A binder for this site on the HTH iclR-type domain-containing protein from the Brucella/Ochrobactrum group faces a mixed chemical problem. The largely helical surface sets aliphatic and aromatic side chains among acidic and basic ones, so nonpolar surface has to be covered without stranding nearby charges away from water.

Target sequence: MASSKKISGPKSDGKYPDRNIDCQTAIAFRVVQLIEEAENSGWTAIEAAKAIQEVSRGLFVGHAGKDRNE

Starting minibinder, 85 residues: SKSNEEVISELVKEVDAAIKEYRRENGGKDDEEDLAEIIEEIAQRFKKEGTPKQARFILKLALILLLNFGVSEEMVEKVVERLKQ

A model of the two together, with the target as the first chain:
């Protein structure tokens, strides 16, 4: 049965200390679940974690010749 | 017995704080062995204090944190294998 637990929101509107960590915490369990599902399909955990990083940065970021322009 | 969210929040906050302090003391220069040791020590403690279910996702969180802080894949594999034991 698929999880239906809602992702926790921020403690308050606006800035507060560790708001970035709270966001990371709120999504972390779902990221771990995604890695586990990838492992069940035959990927290694490292492959899955790196793929998650690359997807969030952009689907078409190539390794060669990547330069930032702003 | 802490909730899964509490474990995740505390682990992430403790790693962030420890690495920030490490960087302050080392003039902002990162040594991958030092970063890996910091993350492993914290993850090991949380794993021992948590439930078996929590220990499993702590291992994956440690893997993510190691990669995020630039630890090489080879060293990540070694740390994760030690954490499994």
């Amino acid at each position: 049965m698929a999880s239906s637990k809602k992702i926790s929101g921020p403690k308050s509107d606006g800035k507060y200390p560790d708001r970035n960590i709270d966001c990371q915490t709120a999504i972390a369990f779902r990221v771990v679940q995604l890695i586990e599902e990838a492992e069940n399909s035959g990927w290694t955990a490292i492959e899955a974690a790196k793929a998650i990083q690359e997807v969030s940065r952009g689907l078409f970021v190539g390794h060669a010749g990547k330069d930032r322009n702003e | 017995s802490k909730s899964n969210e509490e474990v995740i929040s505390e682990l992430v906050k403790e790693v962030d704080a420890a690495i920030k302090e490490y960087r302050r003391e080392n003039g902002g220069k990162d040594d991958e062995e030092d970063l890996a040791e910091i993350i492993e020590e914290i993850a090991q403690r949380f794993k021992k204090e948590g439930t078996p279910k929590q220990a499993r996702f702590i291992l994956k969180l440690a893997l993510i944190l190691l990669l995020n802080f630039g630890v090489s894949e080879e060293m990540v594999e070694k740390v994760v294998e030690r954490l499994k034991q």

All structures and effects described here are computed rather than measured, and come from assessing the interface in predicted complexes. Each variant is made from and compared with the template, the best design up to that point, which is initially the starting minibinder. Replacements always refer to the binder.

Should L67S be made, recognition of the target is predicted to deteriorate. In the template, L67 of binder helix 3 rests against target K50, whose long aliphatic stem is a reasonable partner for leucine. The serine variant cannot be placed reliably on the target, so the loss of nonpolar contact is only an inferred cause.

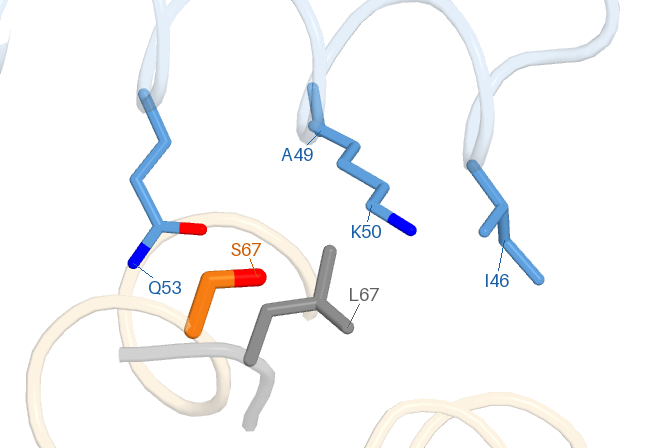
L67S near target I46, A49, K50 and Q53, with the old side chain in gray, the new one in orange and target residues in blue. Dashes in these pictures mark polar contacts in a single prediction; the discussion ignores those that don't recur across predictions.

In the L61W variant, the modelled interaction with the target is essentially preserved. L61, also in helix 3, contacts target V32, and the larger indole extends to A28 and V31 as well. Binder K13 and R56 gain salt bridges to target D22 and E36, respectively. There seems to be room for a large ring, but the added contacts bring no clear advantage, and leucine stays.

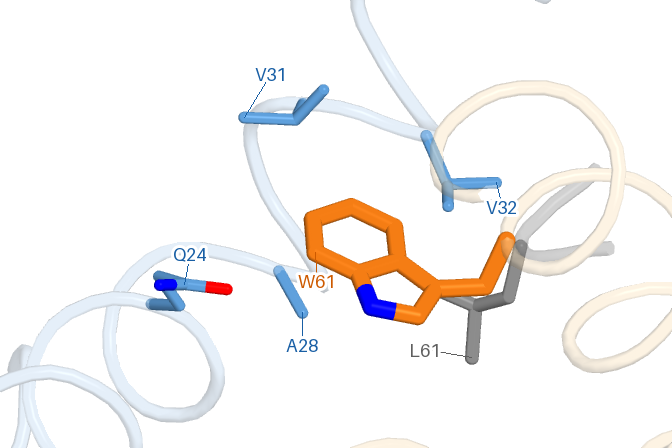
L61W with target Q24, A28, V31 and V32.

Calculations indicate that L63I is roughly neutral toward complex formation. Both isomers lie against target A45 and I46 from helix 3, as expected of an exchange that conserves size and hydrophobicity. Nearby, binder L67 gains a backbone hydrogen bond to target Q53, and binder K60 trades contact with target A45 for E36. The template is unchanged.

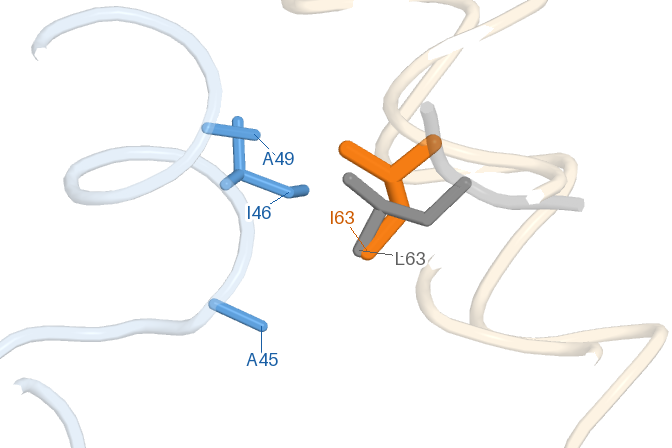
L63I with target A45, I46 and A49.

Against the target, I64P makes for a binder of about the same predicted strength and is not adopted. Proline keeps the contact that isoleucine makes with target I35, while helix 1 contacts shift, with binder N4 and E5 reaching target F29. Proline lacks a backbone amide hydrogen and usually strains a helix, so this tolerance says little about the stability of helix 3.

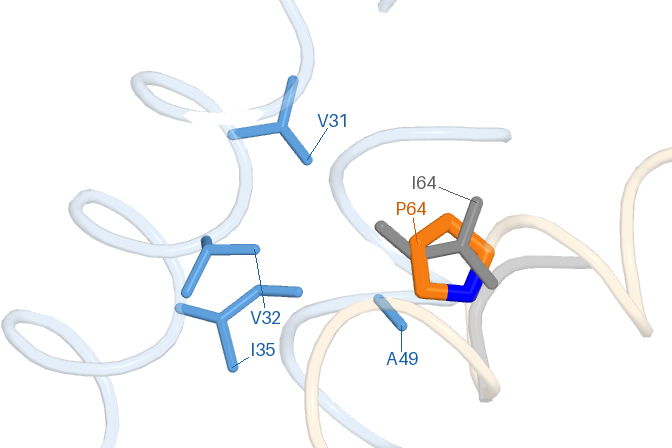
I64P with target V31, V32, I35 and A49.

With I8Y in place, the binder appears in the models to match the template. I8 of helix 1 sits against target T25, A28 and F29. Tyrosine keeps the first two and exchanges F29 for Q24, with which it forms a hydrogen bond. The polar gain may simply offset the lost contact with the aromatic ring, and isoleucine is retained.

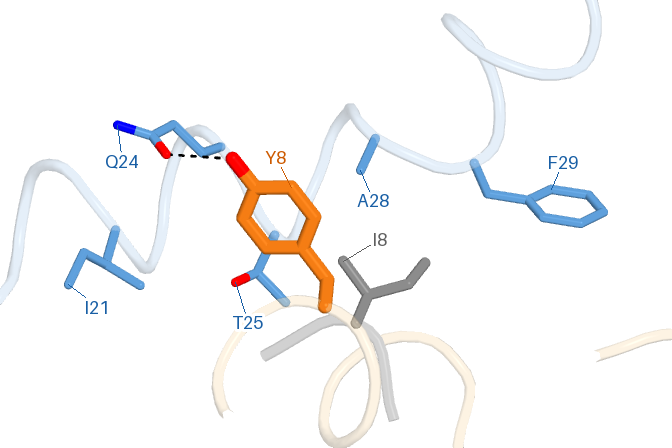
I8Y with target I21, Q24, T25, A28 and F29.

The I8Y+E77L variant may well, by prediction, bind less tightly than the template. E77 of helix 4 originally contacts target I46, but the new complex is too uncertain for contacts to be assigned to either replacement. Because I8Y alone is neutral, suspicion falls on E77L, by itself or in combination with the tyrosine.

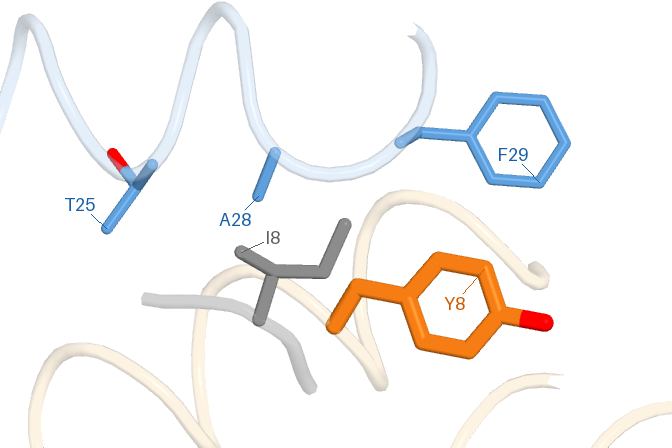
The I8Y replacement of I8Y+E77L, with target T25, A28 and F29.

Should K60M be made, recognition is expected to worsen. K60 in helix 3 has two roles, lying along target V32, I35 and A45 and forming a salt bridge with target E39. Methionine can mimic the hydrocarbon stem but lacks the charge. The missing ion pair is a plausible cause, although the variant yields no dependable binding geometry to check.

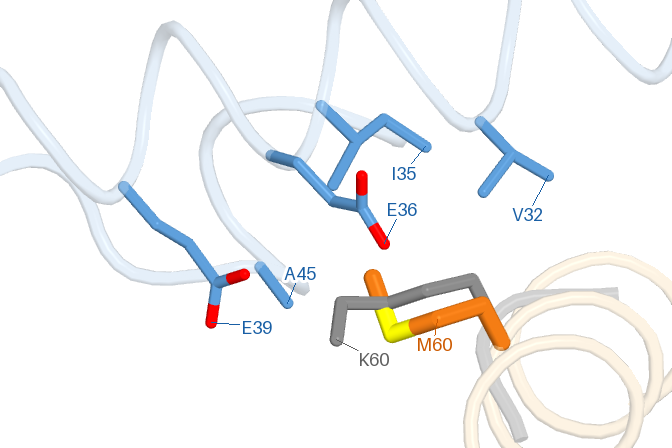
K60M with target V32, I35, E36, E39 and A45.

In the F57V+I64V variant, the computed interaction is largely preserved. Both helix 3 side chains shrink: position 57 moves from target F29 to V32, and position 64 goes from firm contact with target I35 to only grazing V31, I35 and A49. Elsewhere, binder K20 gains a salt bridge to target D18. The two effects cannot be separated here, and the pair is not carried forward.

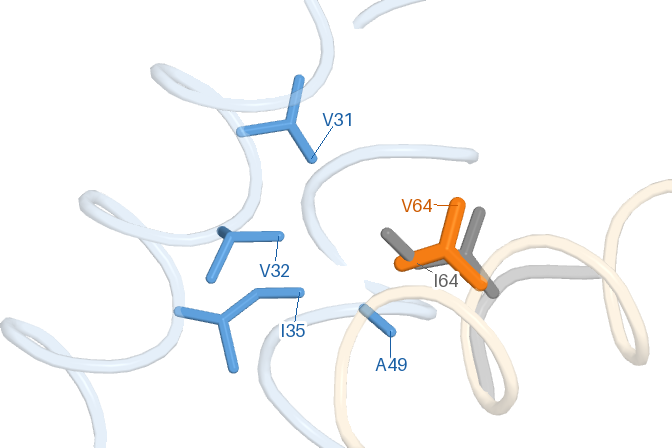
The I64V replacement of F57V+I64V, with target V31, V32, I35 and A49.

Calculations indicate that F57S neither clearly favors nor disfavors the complex. The phenylalanine's contact with target F29 gives way to a serine hydrogen bond with target E36, while binder N4 and E5 come to lie against F29. These gains may compensate for the missing ring. The template remains the starting design.

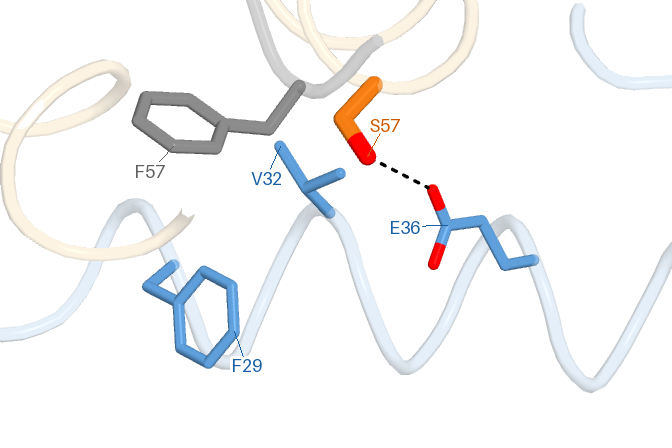
F57S with target F29, V32 and E36.

Against the target, K13R makes for a better predicted binder. K13 of helix 1 touches target D18 and I21 but sits close to the like charge of target K11. Arginine instead forms a salt bridge with target D22 and leans on T25. Exchanging a repulsion for an ion pair probably accounts for the gain, although other contacts also rearrange, with binder V12 meeting target T25 and binder N4 and E5 meeting F29. This variant becomes the template.

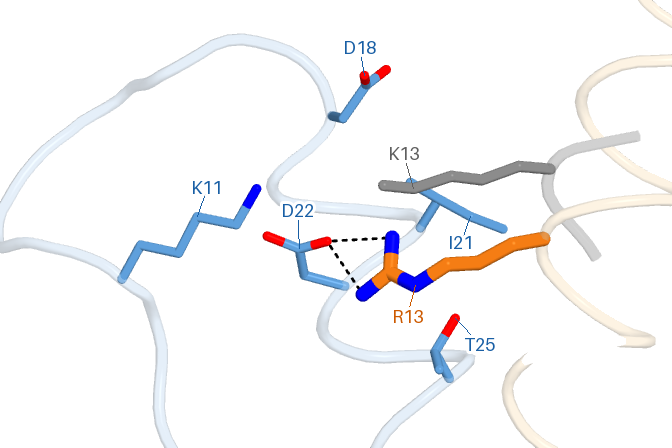
K13R with target K11, D18, I21, D22 and T25.

With L67D in place, the modelled binder appears to underperform the template. L67 now rests on target A49, whereas aspartate only brushes Q53. A short, strongly hydrated carboxylate is presumably a poor substitute for leucine against a methyl group, and the replacement is dropped.

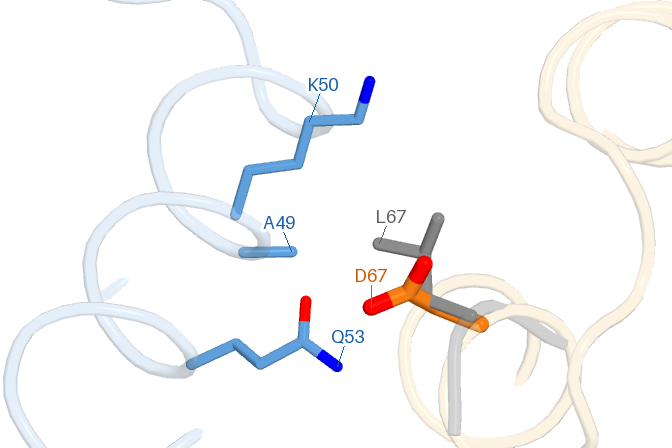
L67D with target A49, K50 and Q53.

Taken alone, N4W is predicted to bind less tightly than the template. N4, near the beginning of helix 1, contacts target F29, and a tryptophan could in principle stack with that ring. No trustworthy arrangement of the complex emerges, however, so the contacts do not explain the loss.

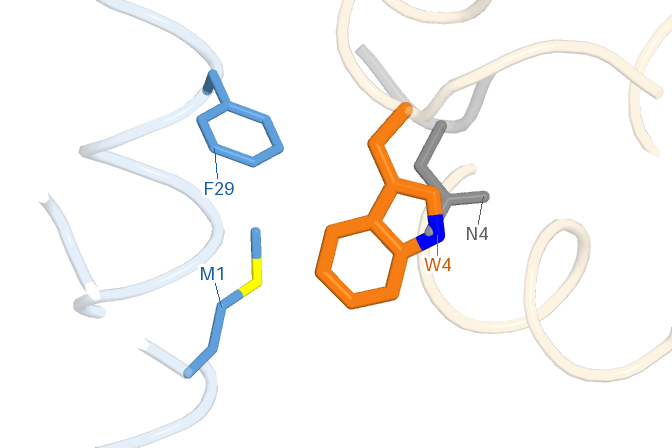
N4W with target M1 and F29.

Should S9A be made, predicted recognition continues much as before. Serine and alanine at this helix 1 position both make only glancing contact with target T25, and binder V12 picks up target I21. The hydroxyl seems to contribute little at the interface, and the template keeps S9.

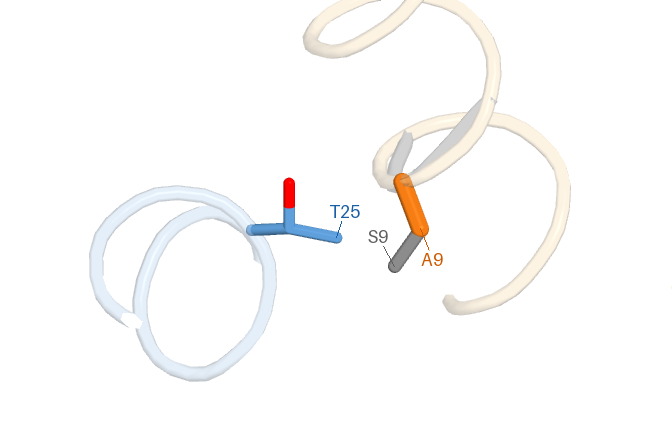
S9A with target T25.

In the E5K variant, the modelled interaction is weakened. Binder E5 in helix 1 forms a salt bridge with target K5 and contacts F29; the lysine does neither and hydrogen-bonds to target S8. Its helix neighbors shift too: N4 loses target F29, V12 loses T25, and R13 leaves T25 while gaining D18 and I21. Charge reversal likely costs a useful ion pair and alters how the helix sits, so E5 is retained.

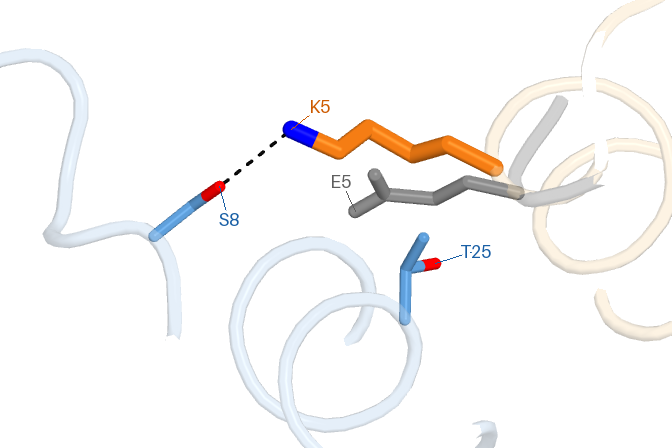
E5K with target S8 and T25, the old binder superimposed on the new pose.

Calculations indicate that L61M+L67D disfavors complex formation. Methionine keeps the contact of L61 with target V32 and adds A28. Aspartate gives up target A49 but here forms a salt bridge with K50 and a hydrogen bond with Q53. L67D is also unfavorable alone, which suggests that these polar contacts do not repay the loss of leucine; the separate effect of L61M is unknown. Neither is kept.

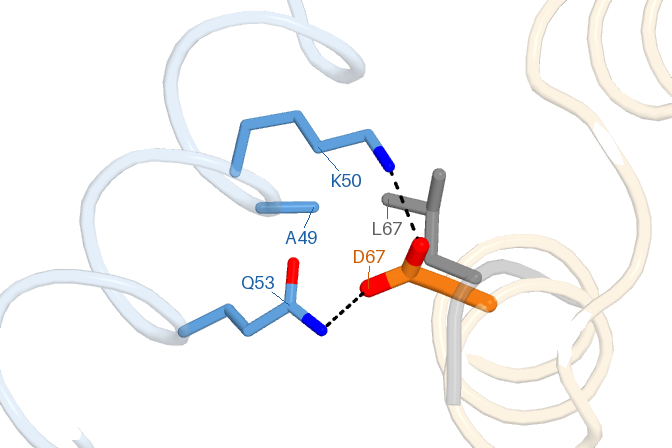
The L67D replacement of L61M+L67D, with target A49, K50 and Q53.

Against the target, F57Q is computed to make a better binder. In the current template, F57 contacts target F29, V32 and E36. Glutamine lets go of F29, keeps the other two and hydrogen-bonds to E36, although binder R56 loses its salt bridge to that residue. Serine made a hydrogen bond to E36 without benefit in the earlier template, so glutamine's advantage may lie in being long enough to add side-chain packing. F57Q joins K13R in the template.

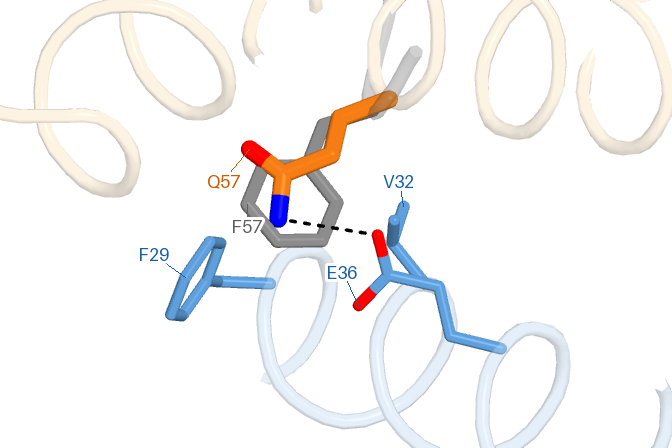
F57Q with target F29, V32 and E36.

With L63I+L67F in place, the binder is predicted to outbind the template. I63 meets the same target residues as L63, namely A45, I46 and A49. F67 spreads over target I46, A49 and K50, where leucine reached only A49, and binder V76 regains contact with I46. Since L63I alone was neutral in the starting design, the broader aromatic surface is the likelier source of the gain, though L67F is not tested alone. Both replacements are carried forward.

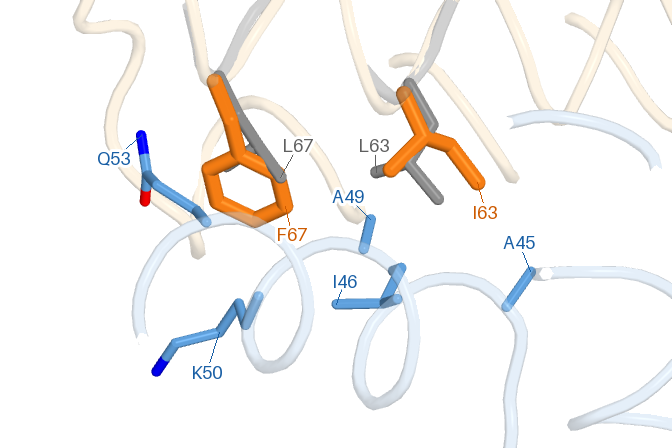
L63I+L67F with target A45, I46, A49, K50 and Q53.

Taken alone, I64V may well give tighter binding than the template, according to the models, and it is adopted. I64 lies against target V31 and I35, while valine, one carbon smaller, only skims V31, I35 and A49. The reduced contact does not explain the improvement. A smaller residue might let its neighbors settle against the target, but the effect may depend on context, since F57V+I64V was neutral in the starting design.

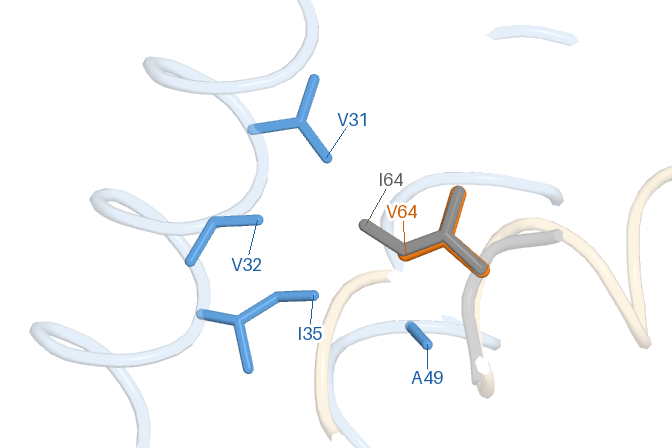
I64V with target V31, V32, I35 and A49.

The best design of the series is K13R+F57Q+L63I+I64V+L67F. Its interface is confidently modelled, and its predicted binding is far better than that of the starting design.

Final sequence: SKSNEEVISELVREVDAAIKEYRRENGGKDDEEDLAEIIEEIAQRFKKEGTPKQARQILKLAIVLLFNFGVSEEMVEKVVERLKQ

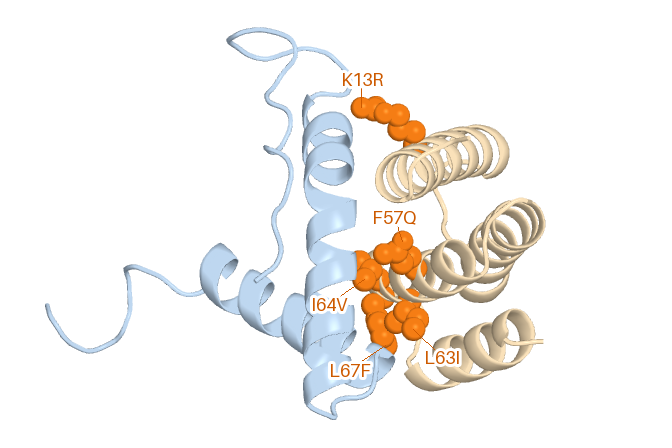
The whole final complex, with the target in pale blue, the binder in pale orange and side chains that differ from the start as orange spheres.

The predictions favor a binder that covers the target's nonpolar helical surface and pairs with the charges around it. On helix 1, hydrophobic I8 and V12 cover target T25, A28, F29 and V32, with N4 and E5 also against F29. Arginine is preferred to lysine at position 13, where it reaches target D22. Glutamate is preferred to lysine at position 5, where its partner is a basic target residue, K5 in an earlier model and R30 in the final one. Binder K20, K53 and E73 add salt bridges to target D18, E36 and K50, respectively, though none of these positions is varied.

On helix 3, the models favor side chains that combine a packing stem with a polar tip: glutamine at 57 for target V32 and E36, and lysine at 60 for target V32, I35 and E39. Position 67 does best with a large hydrophobic residue over target I46, A49 and K50. Position 63 accepts leucine or isoleucine, and valine suits position 64 in the final context. Extra bulk at 8 or 61 brings no predicted gain. The predictions argue against serine or aspartate at 67, methionine at 60, lysine at 5, tryptophan at 4 and, at least alongside I8Y, leucine at 77.